# Fitting a nanobody to a DUF2249 domain

A lone glutamate stands out on one face of a DUF2249 domain-containing protein from Oceanospirillaceae. It is the only acidic residue in a largely helical site rich in leucine, methionine and proline. We follow a nanobody (VHH) of 121 residues as it is varied against this target, comparing each mutant with the current lead, the best design up to that point. All structures here are computer models, and every effect on binding is predicted from them rather than measured.

Target sequence: MPQLVHIDVSELEPPEPMATVLKSLQQLESDAALRVYHRRQPFPLFKLLDEMGYAYHCIELNYSEFAIYIWLKNEESLHDFCYQAANQELAS

Starting nanobody: QVQLVESGGGSVQAGGSLRLSCAASGYVENIVDIAWFRQAPGKGDERVAVIYPIVGVTNYADSVKGRFTISQDNAKNTVYLQMNSLKPEDTALYYCASRDFGSAGGGYTNWGQGTQVTVSS

Modelled complex:
């Protein structure tokens, strides 16, 4: 099974949420995905992720609560893994 | 505020090499990425290379892939563009630009003044 690394940036002040996400991605193994808990949708991050070759899937858990799954675009097994993890999280 | 200063431009024969430097100063912790652009006479700007220092990712325009390499020396807050196998069509004003976290995904907010590269046959 791929690994899912969790971080929580919901209480950080800008620009620390984006910096923390980028640093976590630097340390991520190629067969792992990152799940980010955030208090808003970080649209500037989404454009950068695409430019850097990462895919993402953002789900709204509750008002001002978001989970963002991030993985390398070319890792097809991570795509399915992250979508299944996100669907399970929404079903809870 | 970030300030960017380029150096290393000059004239070379086709097939030659040059290394450009982009020294960053000021509030450099806020930089998301640094890119090299070029503008040839009568043409628009072309982003030829970009580096995202935190993750270490680099990207290149198709016109320079395999010939140019962007790299960083974080201890000196400097980004380099190594240009090999230069062609006359690489002749341009080369300049660096940066985006900060506040404008990530948008346009570049800090620009250098540029350094001229001239490649002769």
């Amino acid at each position: 099974m791929p690994q899912l690394v969790h971080i929580d940036v919901s209480e950080l002040e800008p620009p620390e949420p984006m910096a923390t996400v980028l640093k976590s991605l630097q340390q991520l193994e190629s067969d792992a995905a990152l799940r980010v808990y955030h208090r808003r949708q970080p649209f500037p991050l989404f454009k950068l992720l695409d430019e850097m070759g990462y895919a993402y899937h953002c789900i709204e858990l509750n008002y001002s609560e978001f989970a963002i799954y991030i993985w390398l675009k070319n890792e097809e097994s991570l795509h399915d893994f992250c979508y299944q993890a996100a669907n399970q999280e929404l079903a809870s | 505020q970030v300030q960017l200063v380029e150096s290393g431009g000059g004239s070379v024969q086709a097939g030659g090499s040059l290394r450009l430097s982009c020294a960053a100063s000021g509030y450099v912790e806020n930089i998301v990425d640094i890119a090299w652009f070029r503008q040839a006479p009568g043409k628009g700007d072309e982003r030829v290379a970009v580096i995202y220092p935190i993750v270490g990712v680099t990207n290149y325009a198709d016109s320079v892939k395999g010939r140019f390499t962007i790299s960083q020396d974080n201890a000196k807050n400097t980004v380099y563009l190594q240009m090999n196998s230069l062609k006359p069509e690489d002749t341009a004003l080369y300049y660096c630009a940066s985006r900060d976290f506040g404008s990530a995904g948008g346009g570049y907010t800090n620009w250098g003044q540029g350094t001229q590269v001239t490649v002769s046959s």

Residues are numbered sequentially along each chain, without an antibody numbering scheme. The glutamate is target E51.

## The CDR2 and CDR3 loops

In the first mutant, I54L+G105S lowers predicted binding. One replacement moves the branch point of a hydrophobic side chain in CDR2, and the other gives a CDR3 glycine a small polar side chain. Neither the starting design nor the mutant can be placed reliably on the target, so contacts cannot explain the difference. The starting design remains the current lead.

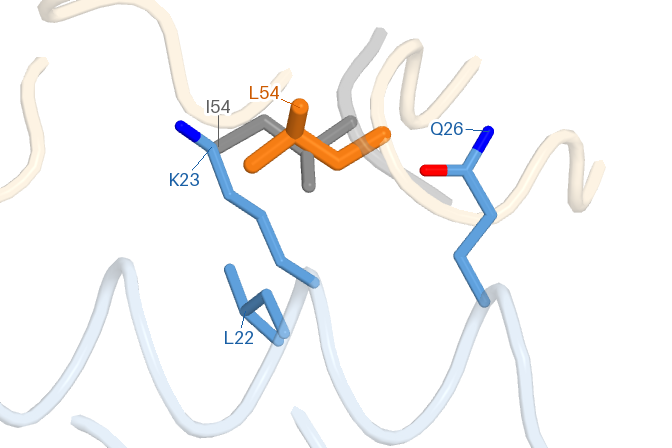
Binder I54L near target L22, K23 and Q26, with the old side chain in gray, the new one in orange and the target's residues in blue. These views use one predicted model apiece and draw its polar contacts as dashes; some don't hold up in repeat predictions, and the text doesn't count them.

The R99V mutant is predicted to bind the target worse. A long, positively charged side chain in CDR3 becomes a short, branched hydrophobic one. Again there is no trustworthy pose from which to read a cause, and the arginine stays.

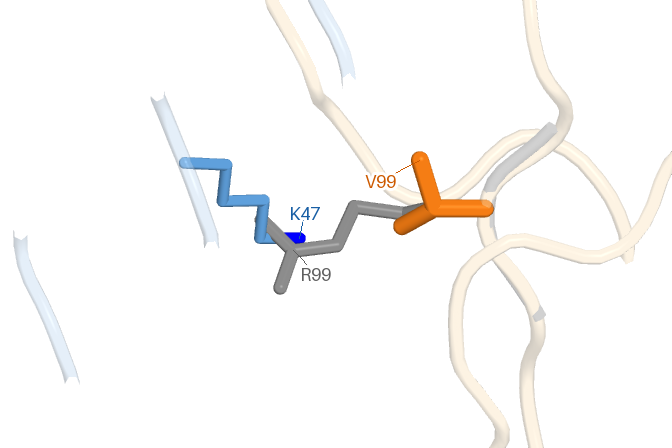
Binder R99V near target K47, with the old binder laid onto the new pose.

G102W, also in CDR3, is expected to raise affinity for the target. With glycine the binder has no well-defined placement, whereas the tryptophan rests against P14 and P15 in a target loop. Proline rings pack well on a flat aromatic face, so the indole plausibly gives CDR3 an anchor. Because this replacement comes alone, the gain belongs to it, and the mutant becomes the current lead.

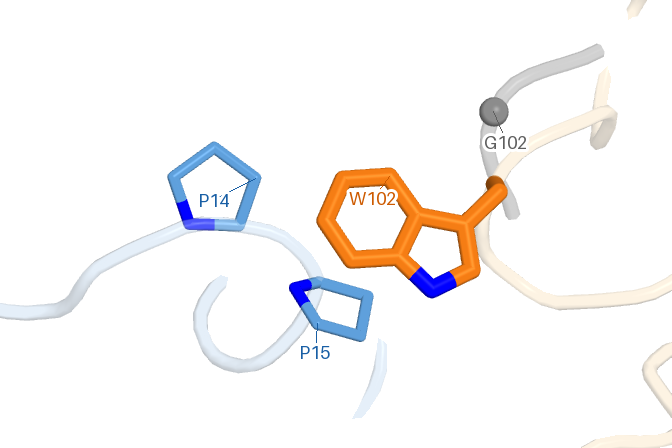
Binder G102W beside target P14 and P15.

## The helical face, from target M18 to M52

Carrying Y52F+V55L, the binder outperforms the current lead in predicted binding. Binder Y52 forms a hydrogen bond to target E51 and lies against M52, while F52 gives up that bond and packs against both residues. Binder V55 only grazes target L22, L25, Q26 and M52, but the longer leucine settles against target L25, Q26, M52 and Y54. Nearby, binder I54 loses its contact with target K23.

Fuller hydrophobic packing may outweigh the lost hydrogen bond, although we cannot divide the credit between the replacements. Both are carried forward.

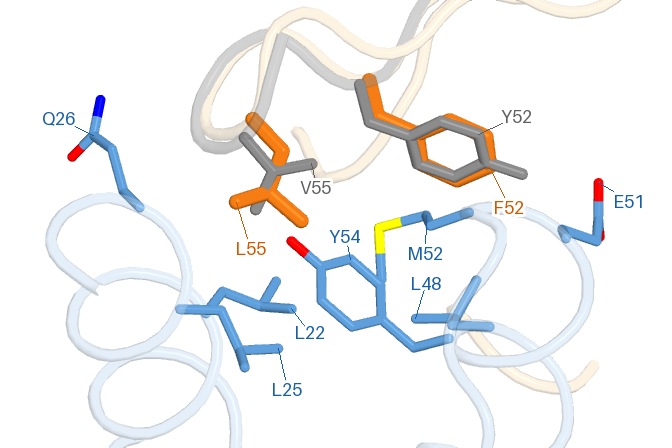
Binder Y52F+V55L among target L22, L25, Q26, L48, E51, M52 and Y54.

Here P53T+F101L raises predicted binding. Binder position 53 makes no lasting contact with the target as either proline or threonine, and L101 covers target P15, M18 and A19 just as F101 does. Elsewhere, the backbone of binder G105 gains a hydrogen bond to target K47, while binder L55 leaves target Y54 and binder A104 leaves target M18.

These contacts offer no clear explanation, though replacing a rigid proline or a flat ring could let the loops settle differently. Both replacements join the current lead.

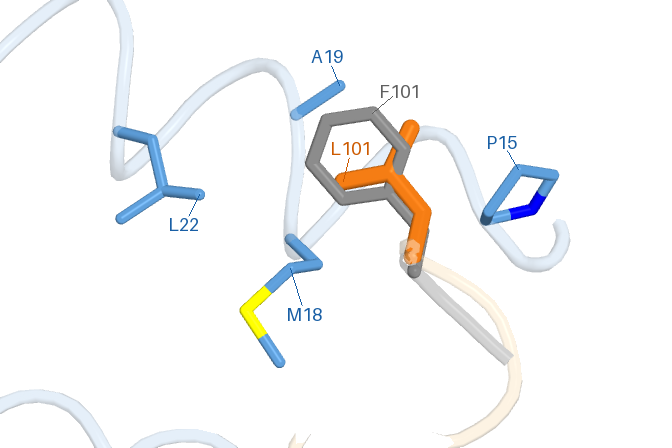
Binder F101L beside target P15, M18, A19 and L22.

The L55F+R99L mutant is predicted to bind far worse. In the current lead, binder L55 fits against target L25, Q26 and M52, and binder R99 forms a salt bridge with target E51. The mutant has no reliable pose. A ring may crowd the leucine's site, and a neutral residue at 99 cannot form the bridge, but either change could be responsible. Neither is kept.

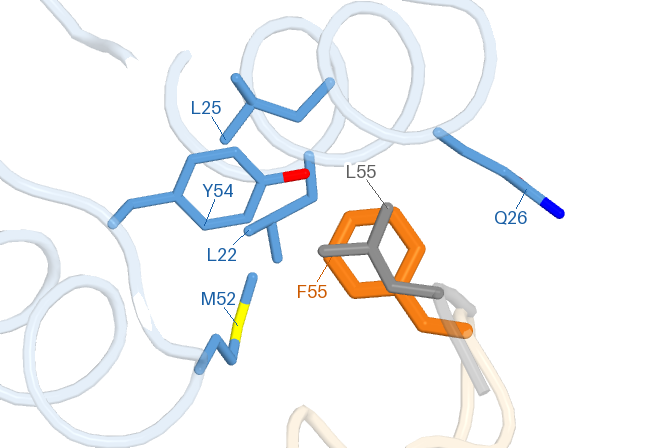
Binder L55F with target L22, L25, Q26, M52 and Y54.

V57Y+G106W in the binder is expected to lower affinity sharply. Binder Y57 contacts target M52, as the valine does. Binder G106 only brushes target K47, whereas W106 reaches target P44. Meanwhile, binder N59 loses its hydrogen bond to the backbone of target E51, perhaps because the added bulk shifts the loops. A new contact does not guarantee a better interface, and the current lead is unchanged.

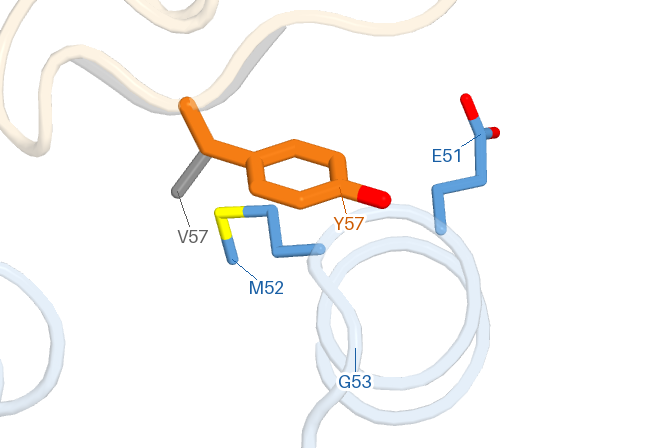
Binder V57Y near target E51, M52 and G53.

With F52I+I54Y, the binder falls far behind the current lead in modelled binding. Both original residues are well engaged: binder F52 lies on target E51 and M52, and binder I54 packs against target L22 and Q26, with a backbone hydrogen bond to Q26. The mutant cannot be positioned with confidence. Losing a ring at one position and adding one at the other may spoil the shape of CDR2, and the pair is dropped.

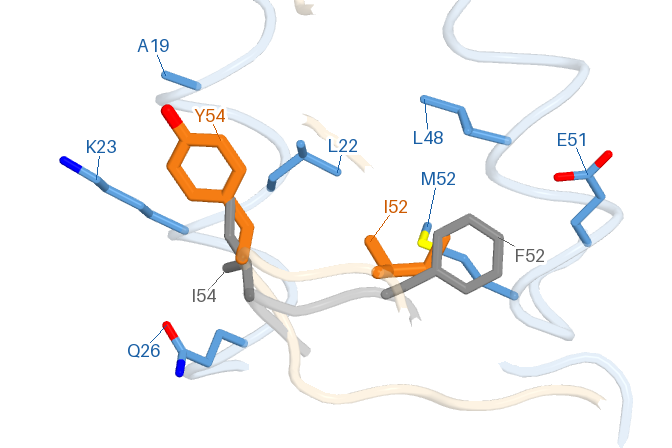
Binder F52I+I54Y among target A19, L22, K23, Q26, L48, E51 and M52.

## Around target K47 and E51

Here F52Y+A104F keeps predicted binding about steady. The restored hydroxyl of binder Y52 bonds to target E51, and the residue packs against L48, E51 and M52. Binder F104 keeps the alanine's contact with target L48 and extends to K47. However, binder framework residue R47 loses its salt bridge with target E51, and the backbone bond from binder G105 to target K47 disappears. Gains and losses seem to cancel, so the current lead keeps F52 and A104.

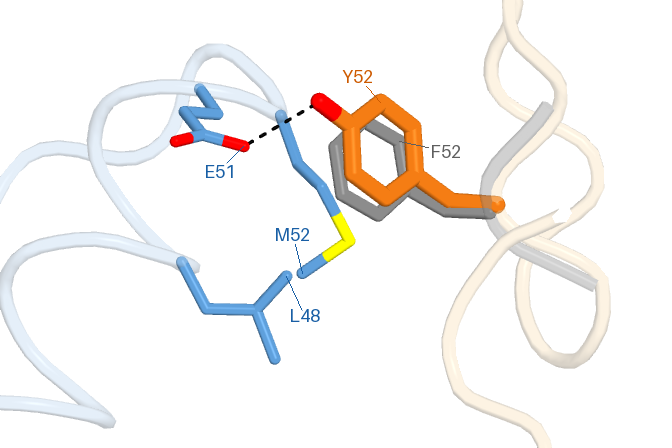
Binder F52Y beside target L48, E51 and M52.

The R99N+G106P mutant is computed to bind much worse. Asparagine cannot reproduce the salt bridge between binder R99 and target E51, and proline restricts the backbone where a flexible glycine skims target K47. Either could unsettle CDR3, but without a dependable pose for the mutant this remains an inference. Both replacements are discarded.

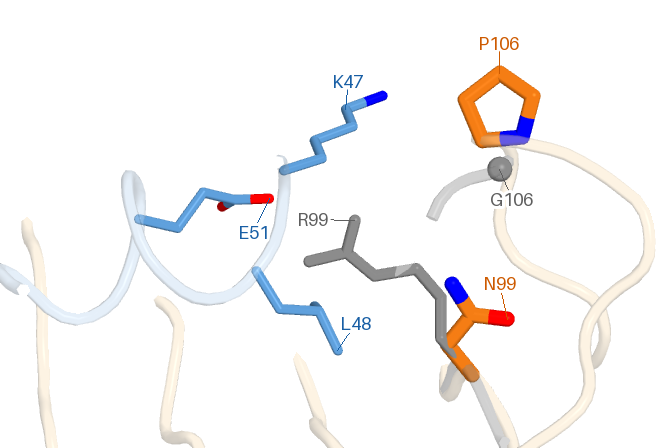
Binder R99N+G106P near target K47, L48 and E51, with the mutant laid onto the earlier design's pose.

## The target's proline loops and neighboring helices

I54F+L101P is expected to lower affinity greatly. In the current lead, binder I54 holds against target L22 and Q26, and binder L101 covers target P15, M18 and A19. The mutant finds no convincing placement. Proline has less reach than leucine and constrains the loop, while phenylalanine may be too broad for the isoleucine's place. We cannot separate these effects, and the current lead stands.

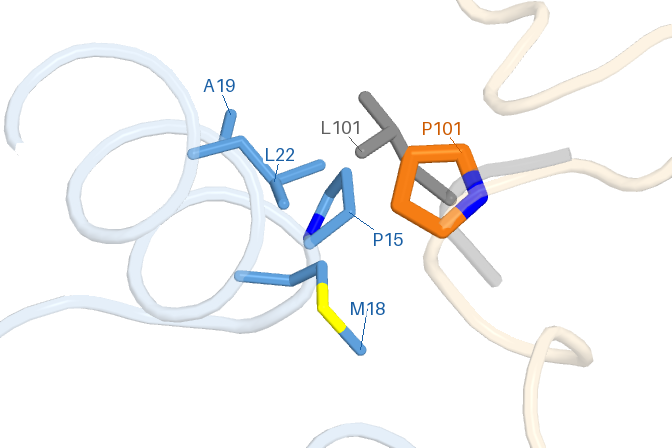
Binder L101P with target P15, M18, A19 and L22.

Carrying R99E+G106L, the binder surpasses the current lead in predicted binding. The salt bridge from binder position 99 to target E51 is gone, and E99 only grazes target L48. Binder L106 now packs against target P44, in place of the glycine's faint contact with K47. Binder V32 loses its contact with target L48, and binder G105 its backbone bond to target K47.

Leucine on proline is a reasonable hydrophobic gain, but the contacts do not explain why a negative charge is accepted at 99, and neither replacement is tested alone. We do learn that the R99 salt bridge is dispensable in this setting. Both replacements are carried forward.

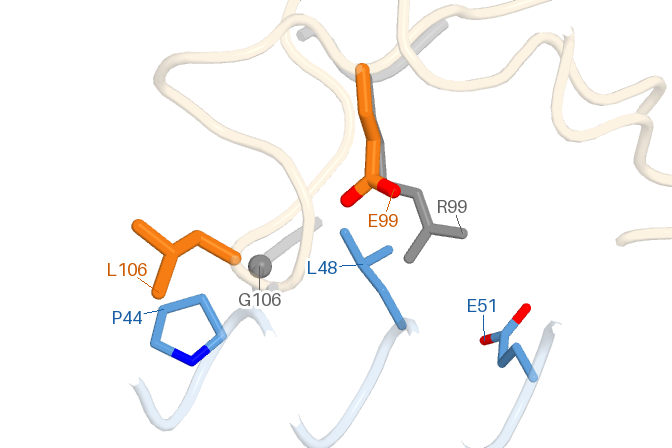
Binder R99E+G106L with target P44, L48 and E51.

Here I54Y+L101I lowers modelled binding. The binder's new tyrosine keeps the backbone hydrogen bond to target Q26, but its packing moves from L22 and Q26 to L22 and K23. Binder I101 meets target P15, M18 and A19, as leucine does. The cost may lie in the shifted CDR2 packing or in the different shape of isoleucine, which branches closer to the backbone. Neither replacement is retained.

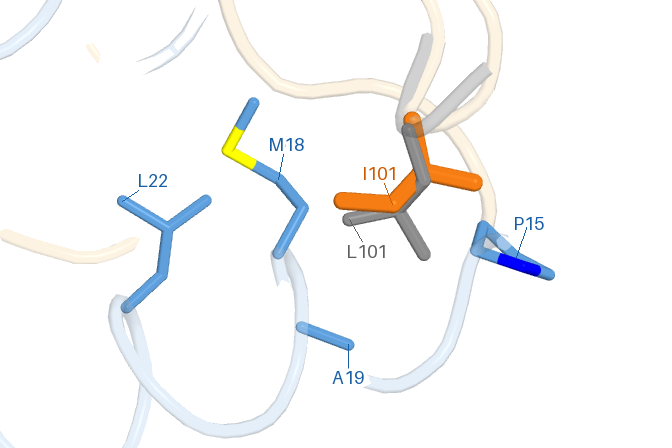
Binder L101I beside target P15, M18, A19 and L22.

The F52L+L106V mutant is predicted to bind far worse. Both side chains stay hydrophobic but shrink, one where binder F52 meets target E51 and M52, the other where binder L106 meets target P44. No reliable pose emerges. Hydrophobic character alone appears insufficient at one or both positions, and the current lead keeps its larger residues.

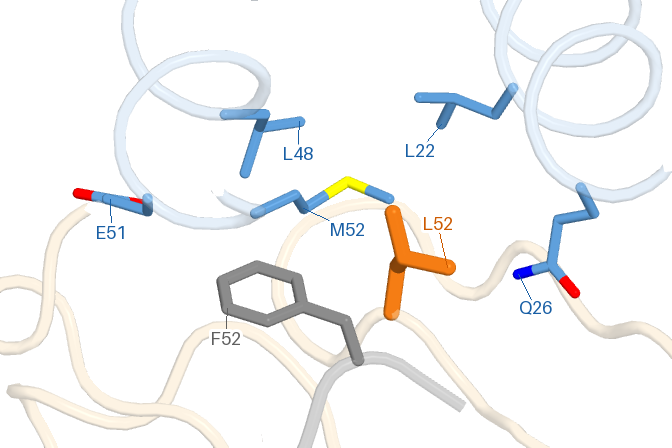
Binder F52L among target L22, Q26, L48, E51 and M52.

F52I+L101I in the binder is expected to weaken affinity severely. Binder I52 still touches target M52 but no longer packs against E51, and binder A104 loses target L48. Binder I101 retains target P15, M18 and A19. Since L101I accompanies a smaller loss when paired with I54Y on this same lead, F52I looks the more damaging partner, perhaps because it lacks a ring to span target E51 and M52. The mutant is set aside.

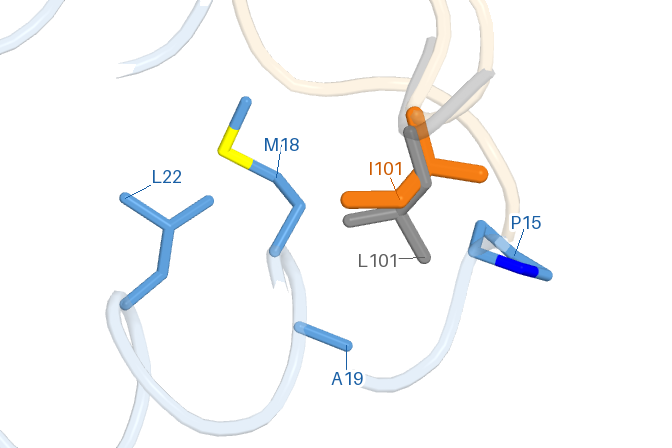
Binder L101I with target P15, M18, A19 and L22 drawn around it.

With F52Y+L101F, the binder falls well short of the current lead, a large loss in computed binding. Binder Y52 adds a hydrogen bond to target E51 while still packing against E51 and M52. Binder F101 touches target L22 as well as P15, M18 and A19. The contacts look richer and do not account for the result. Both residues occur in earlier leads, but neither is restored.

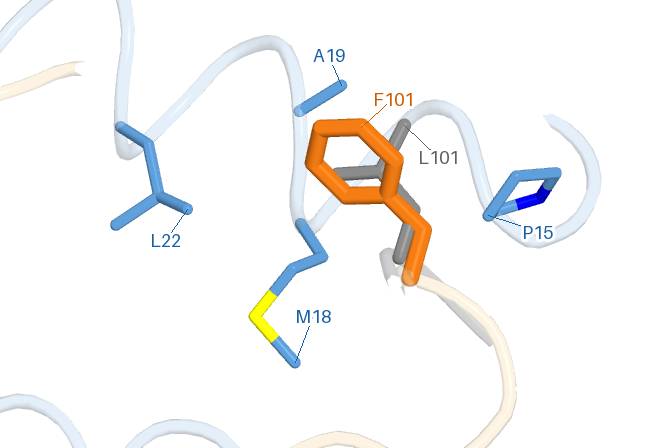
Binder L101F beside target P15, M18, A19 and L22.

## The rim and center of the site

Here L55R lowers predicted binding. The binder's leucine packs against target L25, Q26 and M52. Arginine instead forms hydrogen bonds to the backbone of target L25 and L28 and to target Y54, plus a backbone hydrogen bond to Q26, while binder I54 loses its own bond to Q26. Polar groups must shed water to make such bonds, so they probably repay less than the lost hydrophobic packing. Leucine stays.

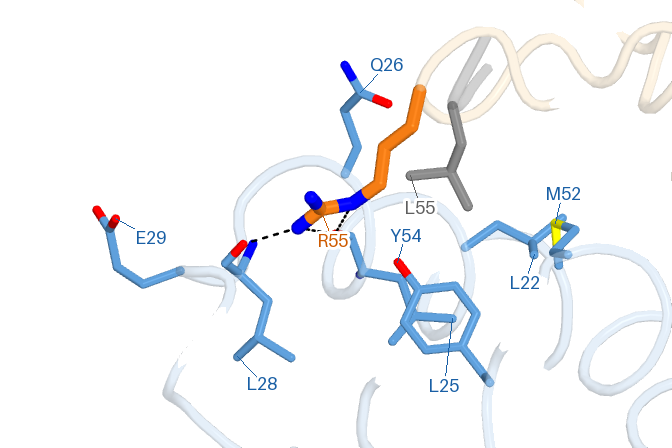
Binder L55R among target L22, L25, Q26, L28, E29, M52 and Y54.

The G105L mutant is predicted to bind far worse. Binder G105 lightly brushes target P44, K47 and L48, whereas the leucine packs against P44. Other contacts rearrange: binder V32 moves from target L22 to L48, and binder A104 loses L48. A bulky side chain here seems to displace the binder or reshape CDR3. The glycine is kept, and it shows that a residue can matter while making little contact.

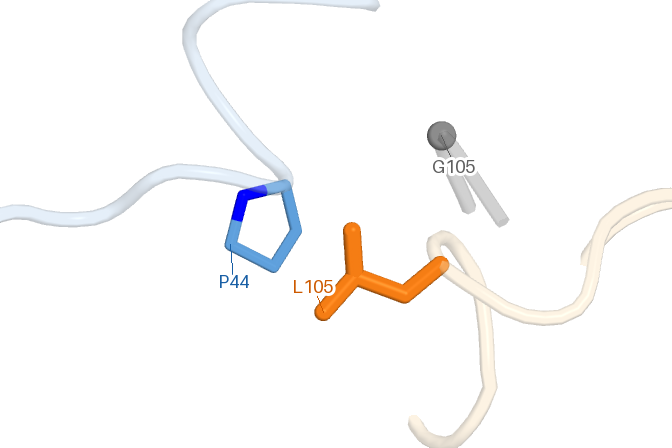
Binder G105L near target P44, with the old binder laid onto the new pose.

F52Y+L101V is expected to lower affinity for the target. Binder Y52 again bonds to target E51 and packs against E51 and M52. Binder V101 reaches only target P15, giving up the leucine's contacts with M18 and A19. Its shorter reach is a likely contributor, although the tyrosine may share the cost. The current lead is unchanged.

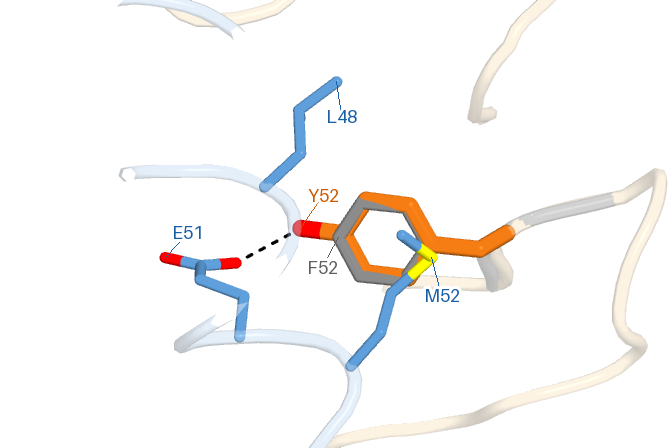
Binder F52Y with target L48, E51 and M52.

## The whole interface

The best design overall is the lead established by R99E+G106L. It differs from the start by Y52F+P53T+V55L+R99E+F101L+G102W+G106L. Its predicted binding is far better than that of the starting nanobody, and its interface is modelled with confidence.

Final nanobody: QVQLVESGGGSVQAGGSLRLSCAASGYVENIVDIAWFRQAPGKGDERVAVIFTILGVTNYADSVKGRFTISQDNAKNTVYLQMNSLKPEDTALYYCASEDLWSAGLGYTNWGQGTQVTVSS

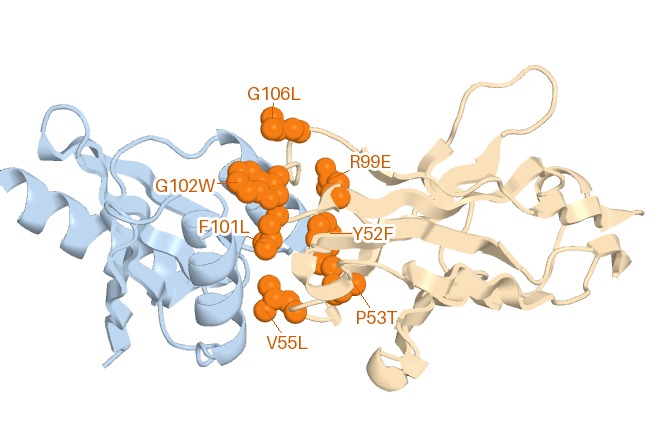
The whole final complex, with the target in pale blue, the binder in pale orange and the side chains that differ from the start as orange spheres.

The predictions favor a mostly hydrophobic binding surface with closely fitted side chains. In CDR2, this means phenylalanine at 52 against target E51 and M52, isoleucine at 54 against L22 and Q26, leucine at 55 against L25, Q26 and M52, and valine at 57 against M52. Binder V32 in CDR1 adds packing on target L22. Polar contacts complete this surface: target E51 takes a salt bridge from binder R47 and, at its backbone, a hydrogen bond from binder N59, while binder I54 makes a backbone hydrogen bond to target Q26.

In CDR3, the predictions favor leucine at 101 across target P15, M18 and A19, tryptophan at 102 on P15, alanine at 104 on L48, and leucine at 106 on P44, with glycine retained at 105. Single replacements directly support binder W102, L55 and G105. The other preferences rest mainly on pairs, and binder T53 and E99 have no clear contact role.

The predictions disfavor arginine at binder position 55 and a bulky leucine at 105. With the caution that paired replacements require, they also argue against an aliphatic residue at 52, aromatic rings at 54, 55 or 57, and proline at 101 or 106. Extra hydrogen bonds, including the one a tyrosine at 52 offers to target E51, bring no dependable gain in predicted binding, so they are a poor reason to disturb well-fitted hydrophobic packing.